Biochemist: Our target is a DUF4177 domain-containing protein from Chloroflexota, a family named for having no assigned function. The sequence may be just one domain of the protein. The binder is a nanobody, and both chains are numbered sequentially from their first residue.
Target: MKKYEYDITSYSIEQVVAVREKLGYDGTREEPVLFCTEKGACFFDNLPNANTKAIQHILNQRGAEGWKLVSVNFRTDEMVCFWMREAQGS
Starting nanobody: EVQLVESGGGLVQPGGSLRLSCTASGMIFEILIMGWYRQAPGNQRELAATIYSSGRTKYADSVKGRFTISRDKNTVYLQMNSLKPEDTAVYYCHLLELLPSGRFSKYWGQGTQVTVSS

Backbone model:
């Protein structure tokens, strides 16, 4: 019987921008988010873009530690991520 | 782990200048931001200035044109000119890093007092 462990992380706009700056992606090309739902969920157009490349960098580091992304919740100024991985085991 | 040590605070008259410095040491991975926050008595800690790893800077509106942040390797500086009594606060050095685990770590210095009074 497989067992799972879970983790929750959050990422502010500032943190995503800081990663974007470190990676040298061109964030000065401001392509607007073309649509968001009335409940605040946003869809990113013209993917990949500088912000989503920065998010991808963060997610890939989590993936390298064996975490699978289960759910994302966007709040006013943060992205909340729910992770799971098979409980180790070494 | 990262340790931050500030220096350069003190007492100055209105219109005077001070230069704060902060050196990061220890095991440092991926520095994303260094910066300065300040906290006046009875108030919340607020951002004064930040500098990204790219060299791009941001300032609070209350200090624009008077404060200049700069960085040389693991040391960040805050040049404070035209100081006002409203700038009286404890100034904290701040560092944001991204760990190999994909988590962020924030570090704070112990703070250095800046007092502007006649």
């Amino acid at each position: 019987m497989k067992k799972y462990e879970y983790d929750i992380t959050s990422y502010s706009i500032e943190q995503v921008v800081a990663v974007r700056e470190k990676l040298g992606y061109d964030g000065t090309r401001e392509e607007p988010v073309l649509f968001c739902t009335e409940k605040g969920a946003c869809f990113f157009d013209n993917l990949p873009n500088a912000n989503t490349k920065a998010i991808q960098h963060i997610l890939n580091q989590r993936g390298a530690e064996g975490w699978k992304l289960v759910s994302v919740n966007f709040r006013t100024d943060e992205m909340v991520c729910f992770w799971m991985r098979e409980a180790q085991g070494s | 782990e990262v340790q931050l040590v500030e220096s350069g605070g003190g007492l100055v008259q209105p219109g005077g200048s001070l230069r704060l410095s902060c050196t990061a040491s220890g095991m440092i991975f991926e520095i994303l931001i260094m910066g300065w926050y300040r906290q006046a008595p009875g108030n919340q800690r607020e951002l004064a200035a930040t500098i990204y790893s790219s060299g791009r800077t941001k300032y609070a509106d209350s200090v624009k044109g008077r404060f200049t942040i700069s960085r040389d390797k693991n040391t960040v500086y805050l040049q404070m000119n035209s100081l006002k009594p409203e700038d009286t606060a404890v100034y904290y050095c701040h560092l944001l890093e991204l760990l190999p685990s994909g988590r962020f770590s924030k570090y704070w210095g112990q703070g250095t007092q800046v007092t502007v009074s006649s």
What does the site look like, and how far can we trust what we say about it?

Structural biologist: The site is mostly helical. One target helix supplies Gln15, Ala18, Val19, Glu21 and Lys22, a second supplies Ile58, Gln61 and Arg62, and a strand adds Asp7, Thr9 and Tyr11. It is a greasy strip edged with charge. In the starting model, the binder's CDR1 and CDR2 lie on the first helix, with Leu32 and Tyr52 on Ala18 and Arg56 paired with Glu21. CDR3 reaches the second helix and the strand. Every verdict here sums up how a structure prediction model sees the interface; none is a laboratory result.

Biochemist: The first round is F104M, in CDR3. What happens when that aromatic ring gives way to a flexible thioether chain?

Structural biologist: F104M outperforms the starting design in silico and becomes the parent. Phe104 packs against the target's Tyr11, Gln15, Val19 and Ile58, while Met104 keeps only Tyr11 and Gln15. The contacts shrink as the ranking rises, so they don't explain the gain. Both side chains are nonpolar, so the greasy character is at least preserved.

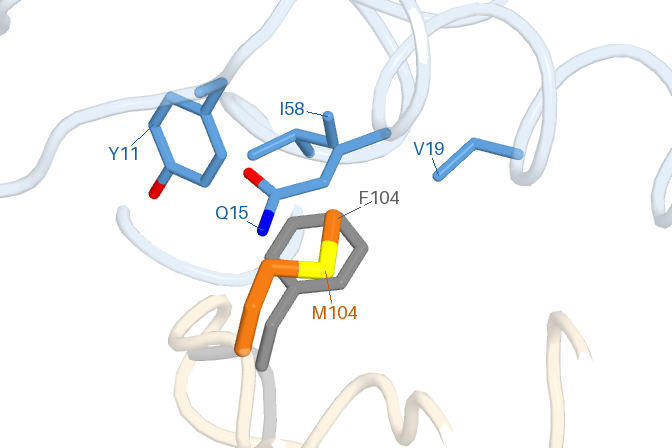
F104M in close-up, with the old side chain in gray, the new one in orange and target residues Tyr11, Gln15, Val19 and Ile58 in blue. The close-ups each come from a single predicted structure, whose polar contacts are dashed; a bond that most other predictions lack is treated as absent in the text.

Biochemist: Next is S101N, a little earlier in CDR3. How does the longer amide side chain do?

Structural biologist: In silico, S101N outperforms the parent and takes its place. The backbone at 101 hydrogen-bonds to the target's Arg62 before and after. What's new is that Asn101 also packs on Glu65, and the backbone of nearby Leu99 now hydrogen-bonds to Gln61. A likely reason is size: asparagine can reach a neighbor that serine is too short to touch.

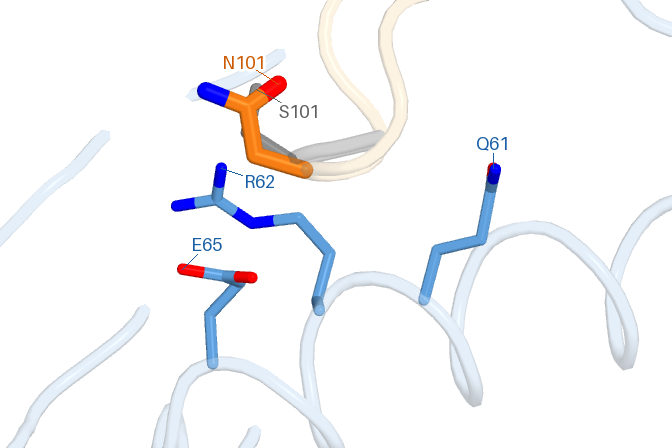
S101N in close-up, with target residues Gln61, Arg62 and Glu65.

Biochemist: Over to CDR2 for R56P, which trades a long cation for a rigid, uncharged ring.

Structural biologist: That one underperforms in silico, so the parent stays. Arg56 forms a salt bridge with the target's Glu21, despite having the like-charged Arg20 close by. Pro56 hardly reaches Glu21, and the Leu99 backbone bond to Gln61 disappears too. The probable cost is the lost charge pairing, since proline has nothing to offer an acidic residue.

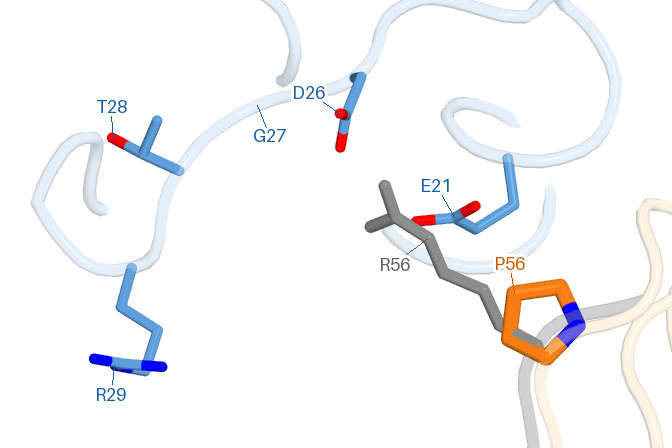
R56P in close-up, with target residues Glu21, Asp26, Gly27, Thr28 and Arg29.

Biochemist: In CDR1, E30N removes a negative charge but keeps a polar side chain. Where does it land?

Structural biologist: Level with the parent in silico, so it isn't carried forward. Glu30 packs on the target's Lys22, and Asn30 does the same. The parent's model shows no salt bridge there, so this contact seems not to lean on the glutamate's charge.

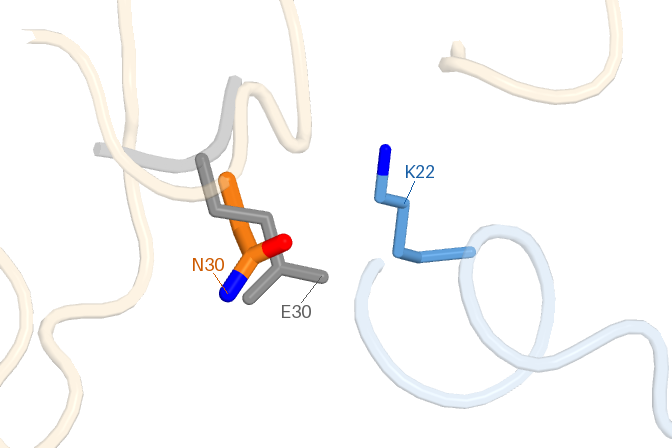
E30N in close-up, with target residue Lys22.

Biochemist: Then L99G, in CDR3, which strips the side chain away altogether.

Structural biologist: L99G underperforms the parent in silico and is dropped. Leu99 meets the target through its backbone, which hydrogen-bonds to Gln61; Gly99 merely grazes that residue. Elsewhere, the binder's Glu30 gains a hydrogen bond to Gln61 and Ser53 gains one to the backbone of Lys22, while Tyr52 loses its packing on Val17. One plausible reason is that glycine leaves the loop more flexible.

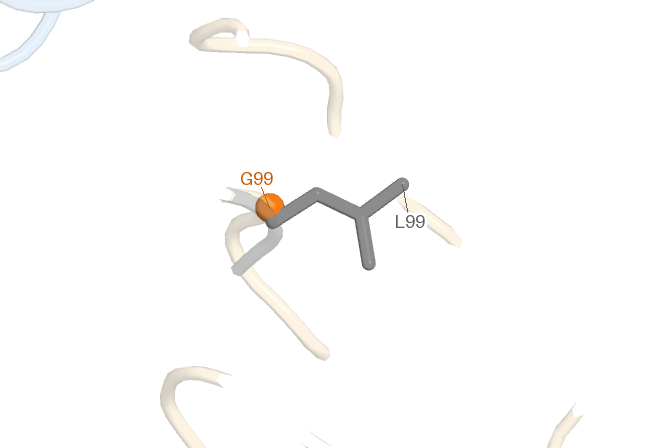
L99G in close-up, where no target residue is close enough to be drawn.

Biochemist: Back in CDR2, S53D puts an acid where there was a small hydroxyl.

Structural biologist: It underperforms in silico, and the parent holds. Ser53 only brushes the target's Ala18, Glu21 and Lys22. Asp53 packs on Lys22 and forms a salt bridge with it, though the Leu99 backbone bond to Gln61 is lost. On contacts alone the drop is puzzling. The new negative charge may pay a price for sitting near Glu21.

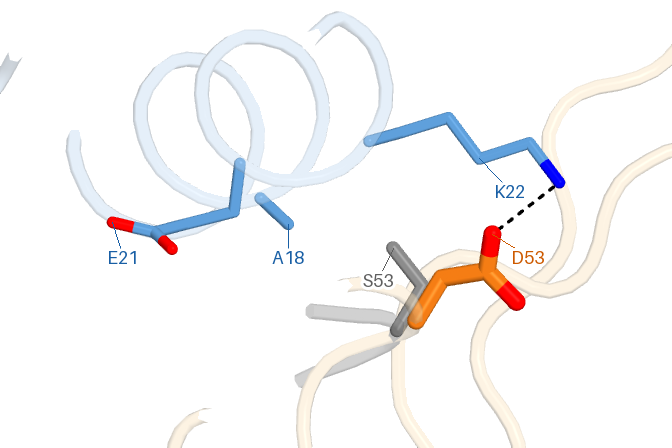
S53D in close-up, with target residues Ala18, Glu21 and Lys22.

Biochemist: M104F returns phenylalanine to position 104, now with Asn101 in the background. Does the ring fare differently here?

Structural biologist: No, phenylalanine again ranks lower: M104F underperforms the parent in silico, and Met104 stays. Phe104 regains Val19 and Ile58 on top of the Tyr11 and Gln15 that methionine already covers, while the Leu99 backbone bond to Gln61 goes. The wider packing doesn't explain the poorer ranking, but the preference for methionine now holds in both backgrounds.

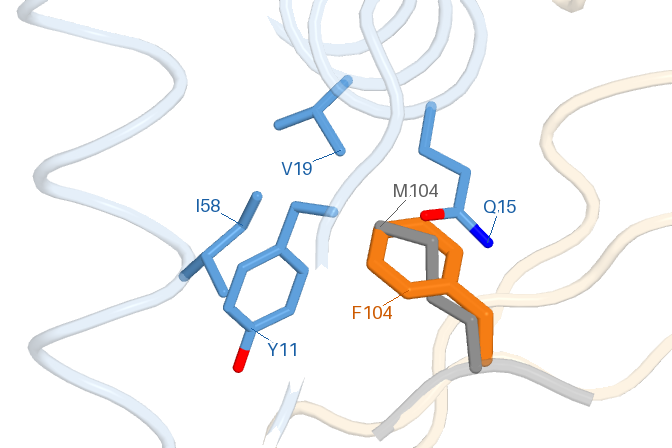
M104F in close-up, with target residues Tyr11, Gln15, Val19 and Ile58.

Biochemist: Position 99 again, with L99I. This time the side chain stays greasy and only its branching changes.

Structural biologist: L99I neither outperforms nor underperforms in silico, and the parent is unchanged. Ile99 loses the backbone hydrogen bond to Gln61 and just skims that residue, much as Gly99 does. So that lost bond can't by itself account for glycine's poorer result. A bulky side chain that restrains the loop fits both rounds.

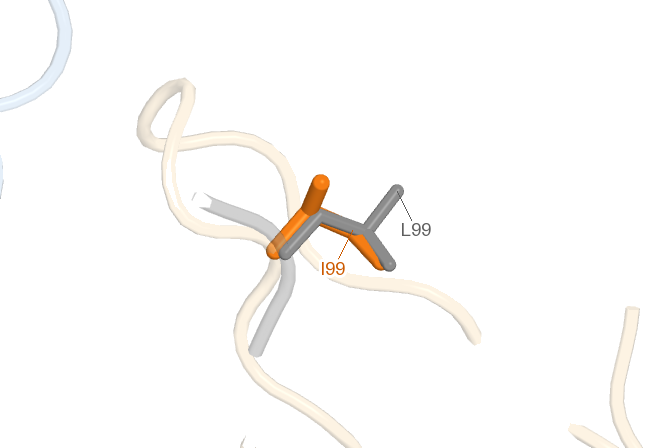
L99I in close-up, where no target residue is close enough to be drawn.

Biochemist: L32Y brings a larger aromatic, with a hydroxyl, into CDR1.

Structural biologist: L32Y underperforms by a wide margin in silico, so Leu32 remains in the parent. Leu32 packs on the target's Ala18, Val19 and Lys22. Tyr32 scarcely meets Ala18, and the binder's Ile31 takes over all three contacts. Tyr52 also loses Val17 and Glu21, and the Leu99 backbone bond goes. Tyrosine is probably too big for the place leucine fills.

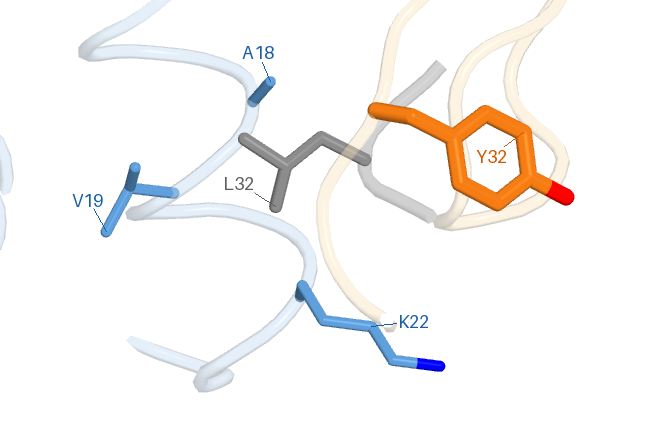
L32Y in close-up, with target residues Ala18, Val19 and Lys22.

Biochemist: L32F keeps the ring but leaves out the hydroxyl. How does that compare with the parent?

Structural biologist: It underperforms in silico too, though not as badly as tyrosine, and the parent stands. Phe32 has no lasting contact with the target, and Ile31 again picks up Ala18, Val19 and Lys22. Since both rings are displaced, aromatic bulk looks like the shared problem, and the hydroxyl may add to it.

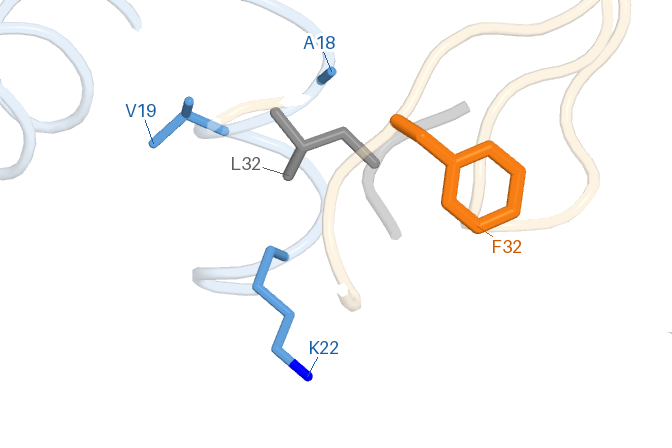
L32F in close-up, with target residues Ala18, Val19 and Lys22.

Biochemist: Now N101R, which places a long positive side chain at 101 in CDR3.

Structural biologist: In silico this falls far below the parent, which is kept. Arg101 retains the backbone bond to Arg62 and the packing on Glu65, and adds a salt bridge to Glu65. Around it, Leu98 moves from Gln61 to Lys22, Met104 gains Ile58, Leu32 loses Val19, and the Leu99 backbone bond breaks. A possible reason is that a second positive charge is unwelcome beside the target's Arg62.

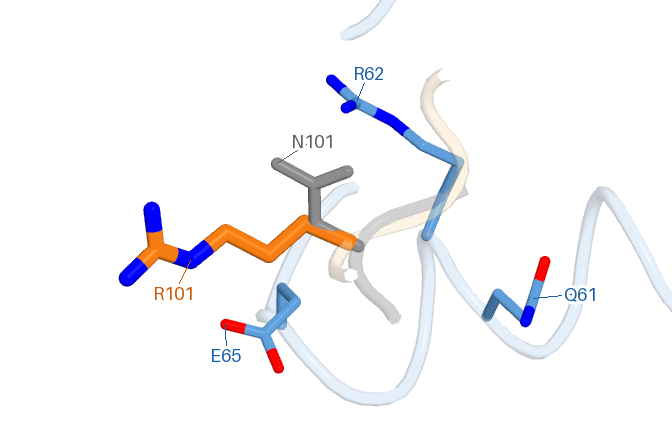
N101R in close-up, with target residues Gln61, Arg62 and Glu65.

Biochemist: L98W, also in CDR3, swaps a mid-sized greasy side chain for the largest aromatic.

Structural biologist: L98W matches the parent in silico, so nothing is carried forward. Leu98 packs on Gln61 alone. Trp98 spreads over Val19, Lys22, His57, Ile58 and Gln61, and hydrogen-bonds to Gln61. In exchange, the Gly102 backbone loses its bond to Tyr11, and Leu32 loses Val19. The gains and losses may simply cancel.

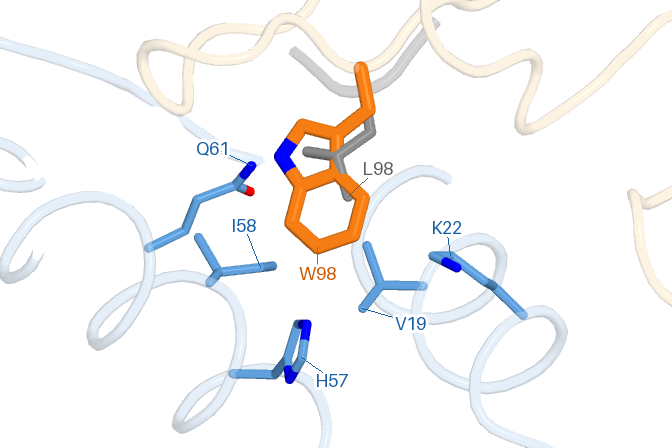
L98W in close-up, with target residues Val19, Lys22, His57, Ile58 and Gln61.

Biochemist: In CDR2, S54N exchanges a hydroxyl for an amide.

Structural biologist: No real difference from the parent in silico, so Ser54 stays. Ser54 already packs on the target's Glu21 and hydrogen-bonds to it. Asn54 does both and adds a bond to the Glu21 backbone. The extra bond probably repeats a job that serine already does well enough.

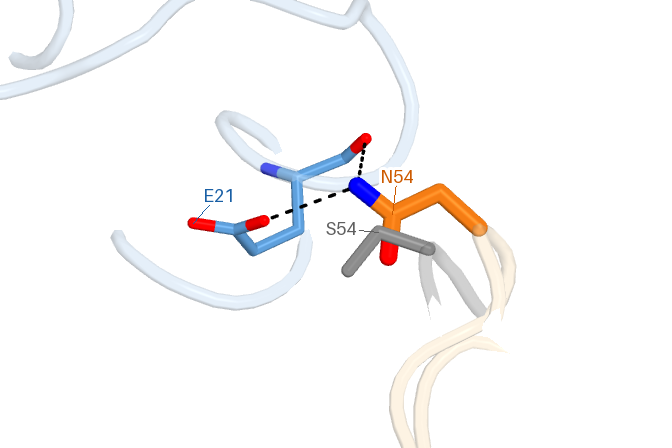
S54N in close-up, with target residue Glu21.

Biochemist: G102M gives the bare CDR3 position 102 a long, nonpolar side chain.

Structural biologist: G102M outperforms the parent in silico and replaces it. The backbone bond from 102 to the target's Tyr11 survives, and Met102 now packs on His57, Ile58, Gln61 and Arg62. Some neighboring contacts go: Leu32 leaves Val19, Leu98 trades Gln61 for Lys22, and the Leu99 backbone bond is lost. The likely benefit is greasy cover over the second helix, where glycine has no side chain to give.

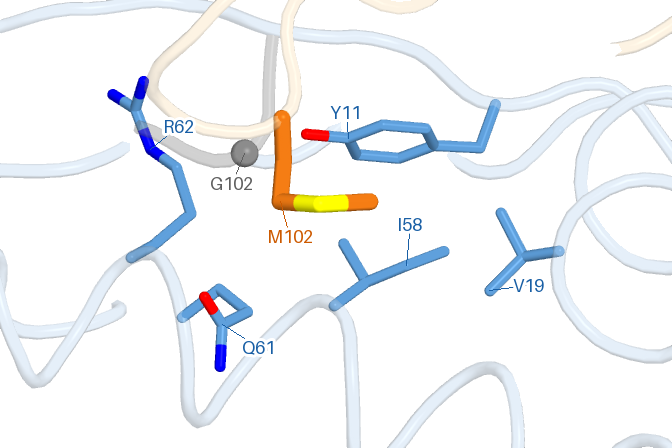
G102M in close-up, with target residues Tyr11, Val19, Ile58, Gln61 and Arg62.

Biochemist: With Met102 in the parent, Y52R turns a CDR2 aromatic into a cation.

Structural biologist: Y52R underperforms severely in silico, and Tyr52 is retained. Tyr52 packs on the target's Val17, Ala18 and Glu21. Arg52 keeps Ala18 and forms salt bridges with Glu14 and Glu21, but gives up Val17. Leu32 also loses Lys22, Ile33 loses Ala18, and Arg56 no longer packs on Glu21. A charged chain is probably a poor replacement for an aromatic ring on this greasy stretch.

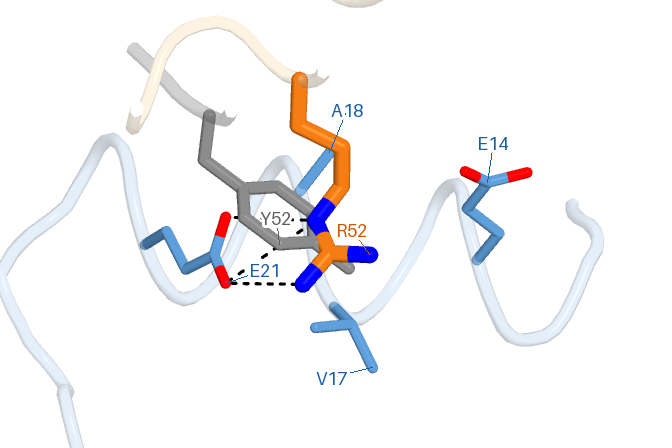
Y52R in close-up, with target residues Glu14, Val17, Ala18 and Glu21.

Biochemist: N101M tries a nonpolar side chain at 101.

Structural biologist: It ties with the parent in silico, so Asn101 stays. Met101 keeps both the backbone bond to Arg62 and the packing on Glu65. The amide's polarity therefore seems dispensable, and a neutral side chain long enough to touch Glu65 appears to be enough.

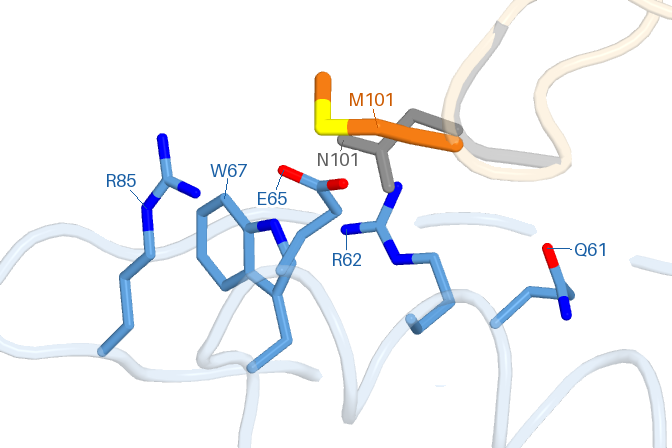
N101M in close-up, with target residues Gln61, Arg62, Glu65, Trp67 and Arg85.

Biochemist: Which design stands as the overall best, and how does it compare with the start?

Structural biologist: The best is the parent carrying F104M + S101N + G102M. It far outperforms the starting design in silico, although the model is only moderately confident in the interface.
Final nanobody: EVQLVESGGGLVQPGGSLRLSCTASGMIFEILIMGWYRQAPGNQRELAATIYSSGRTKYADSVKGRFTISRDKNTVYLQMNSLKPEDTAVYYCHLLELLPNMRMSKYWGQGTQVTVSS

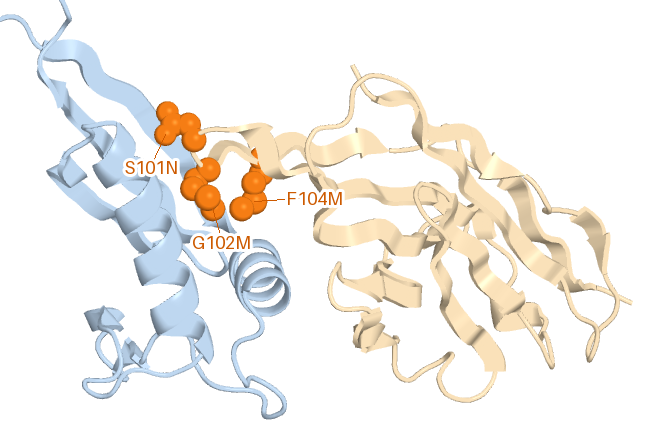
The whole final complex, with the target in pale blue, the binder in pale orange and the side chains that differ from the start as orange spheres.

Biochemist: So what does this target want from a binder?

Structural biologist: On the first helix, the predictions favor leucine at 32 and tyrosine at 52, covering the greasy stretch around Ala18. Aromatics at 32 and arginine at 52 are best avoided. Arginine at 56 suits Glu21, and proline there does not. Serine or asparagine serves at 54, and glutamate or asparagine at 30.

In CDR3, the predictions favor methionine at 102, lying on the second helix, and methionine over phenylalanine at 104, for reasons the contacts leave open. Position 101 wants a neutral side chain that reaches Glu65, not arginine. Leucine or tryptophan works at 98. At 99, leucine or isoleucine is preferred to glycine, even though that side chain isn't what meets the target. Arg103, paired with Asp7, was never varied, so its value is untested.

The broader caution concerns charge. S53D, N101R and Y52R each gain a salt bridge, yet all underperform in silico. Here the predictions favor keeping the charge pair at Arg56 and extending neutral or greasy cover, rather than adding new charges along the edge.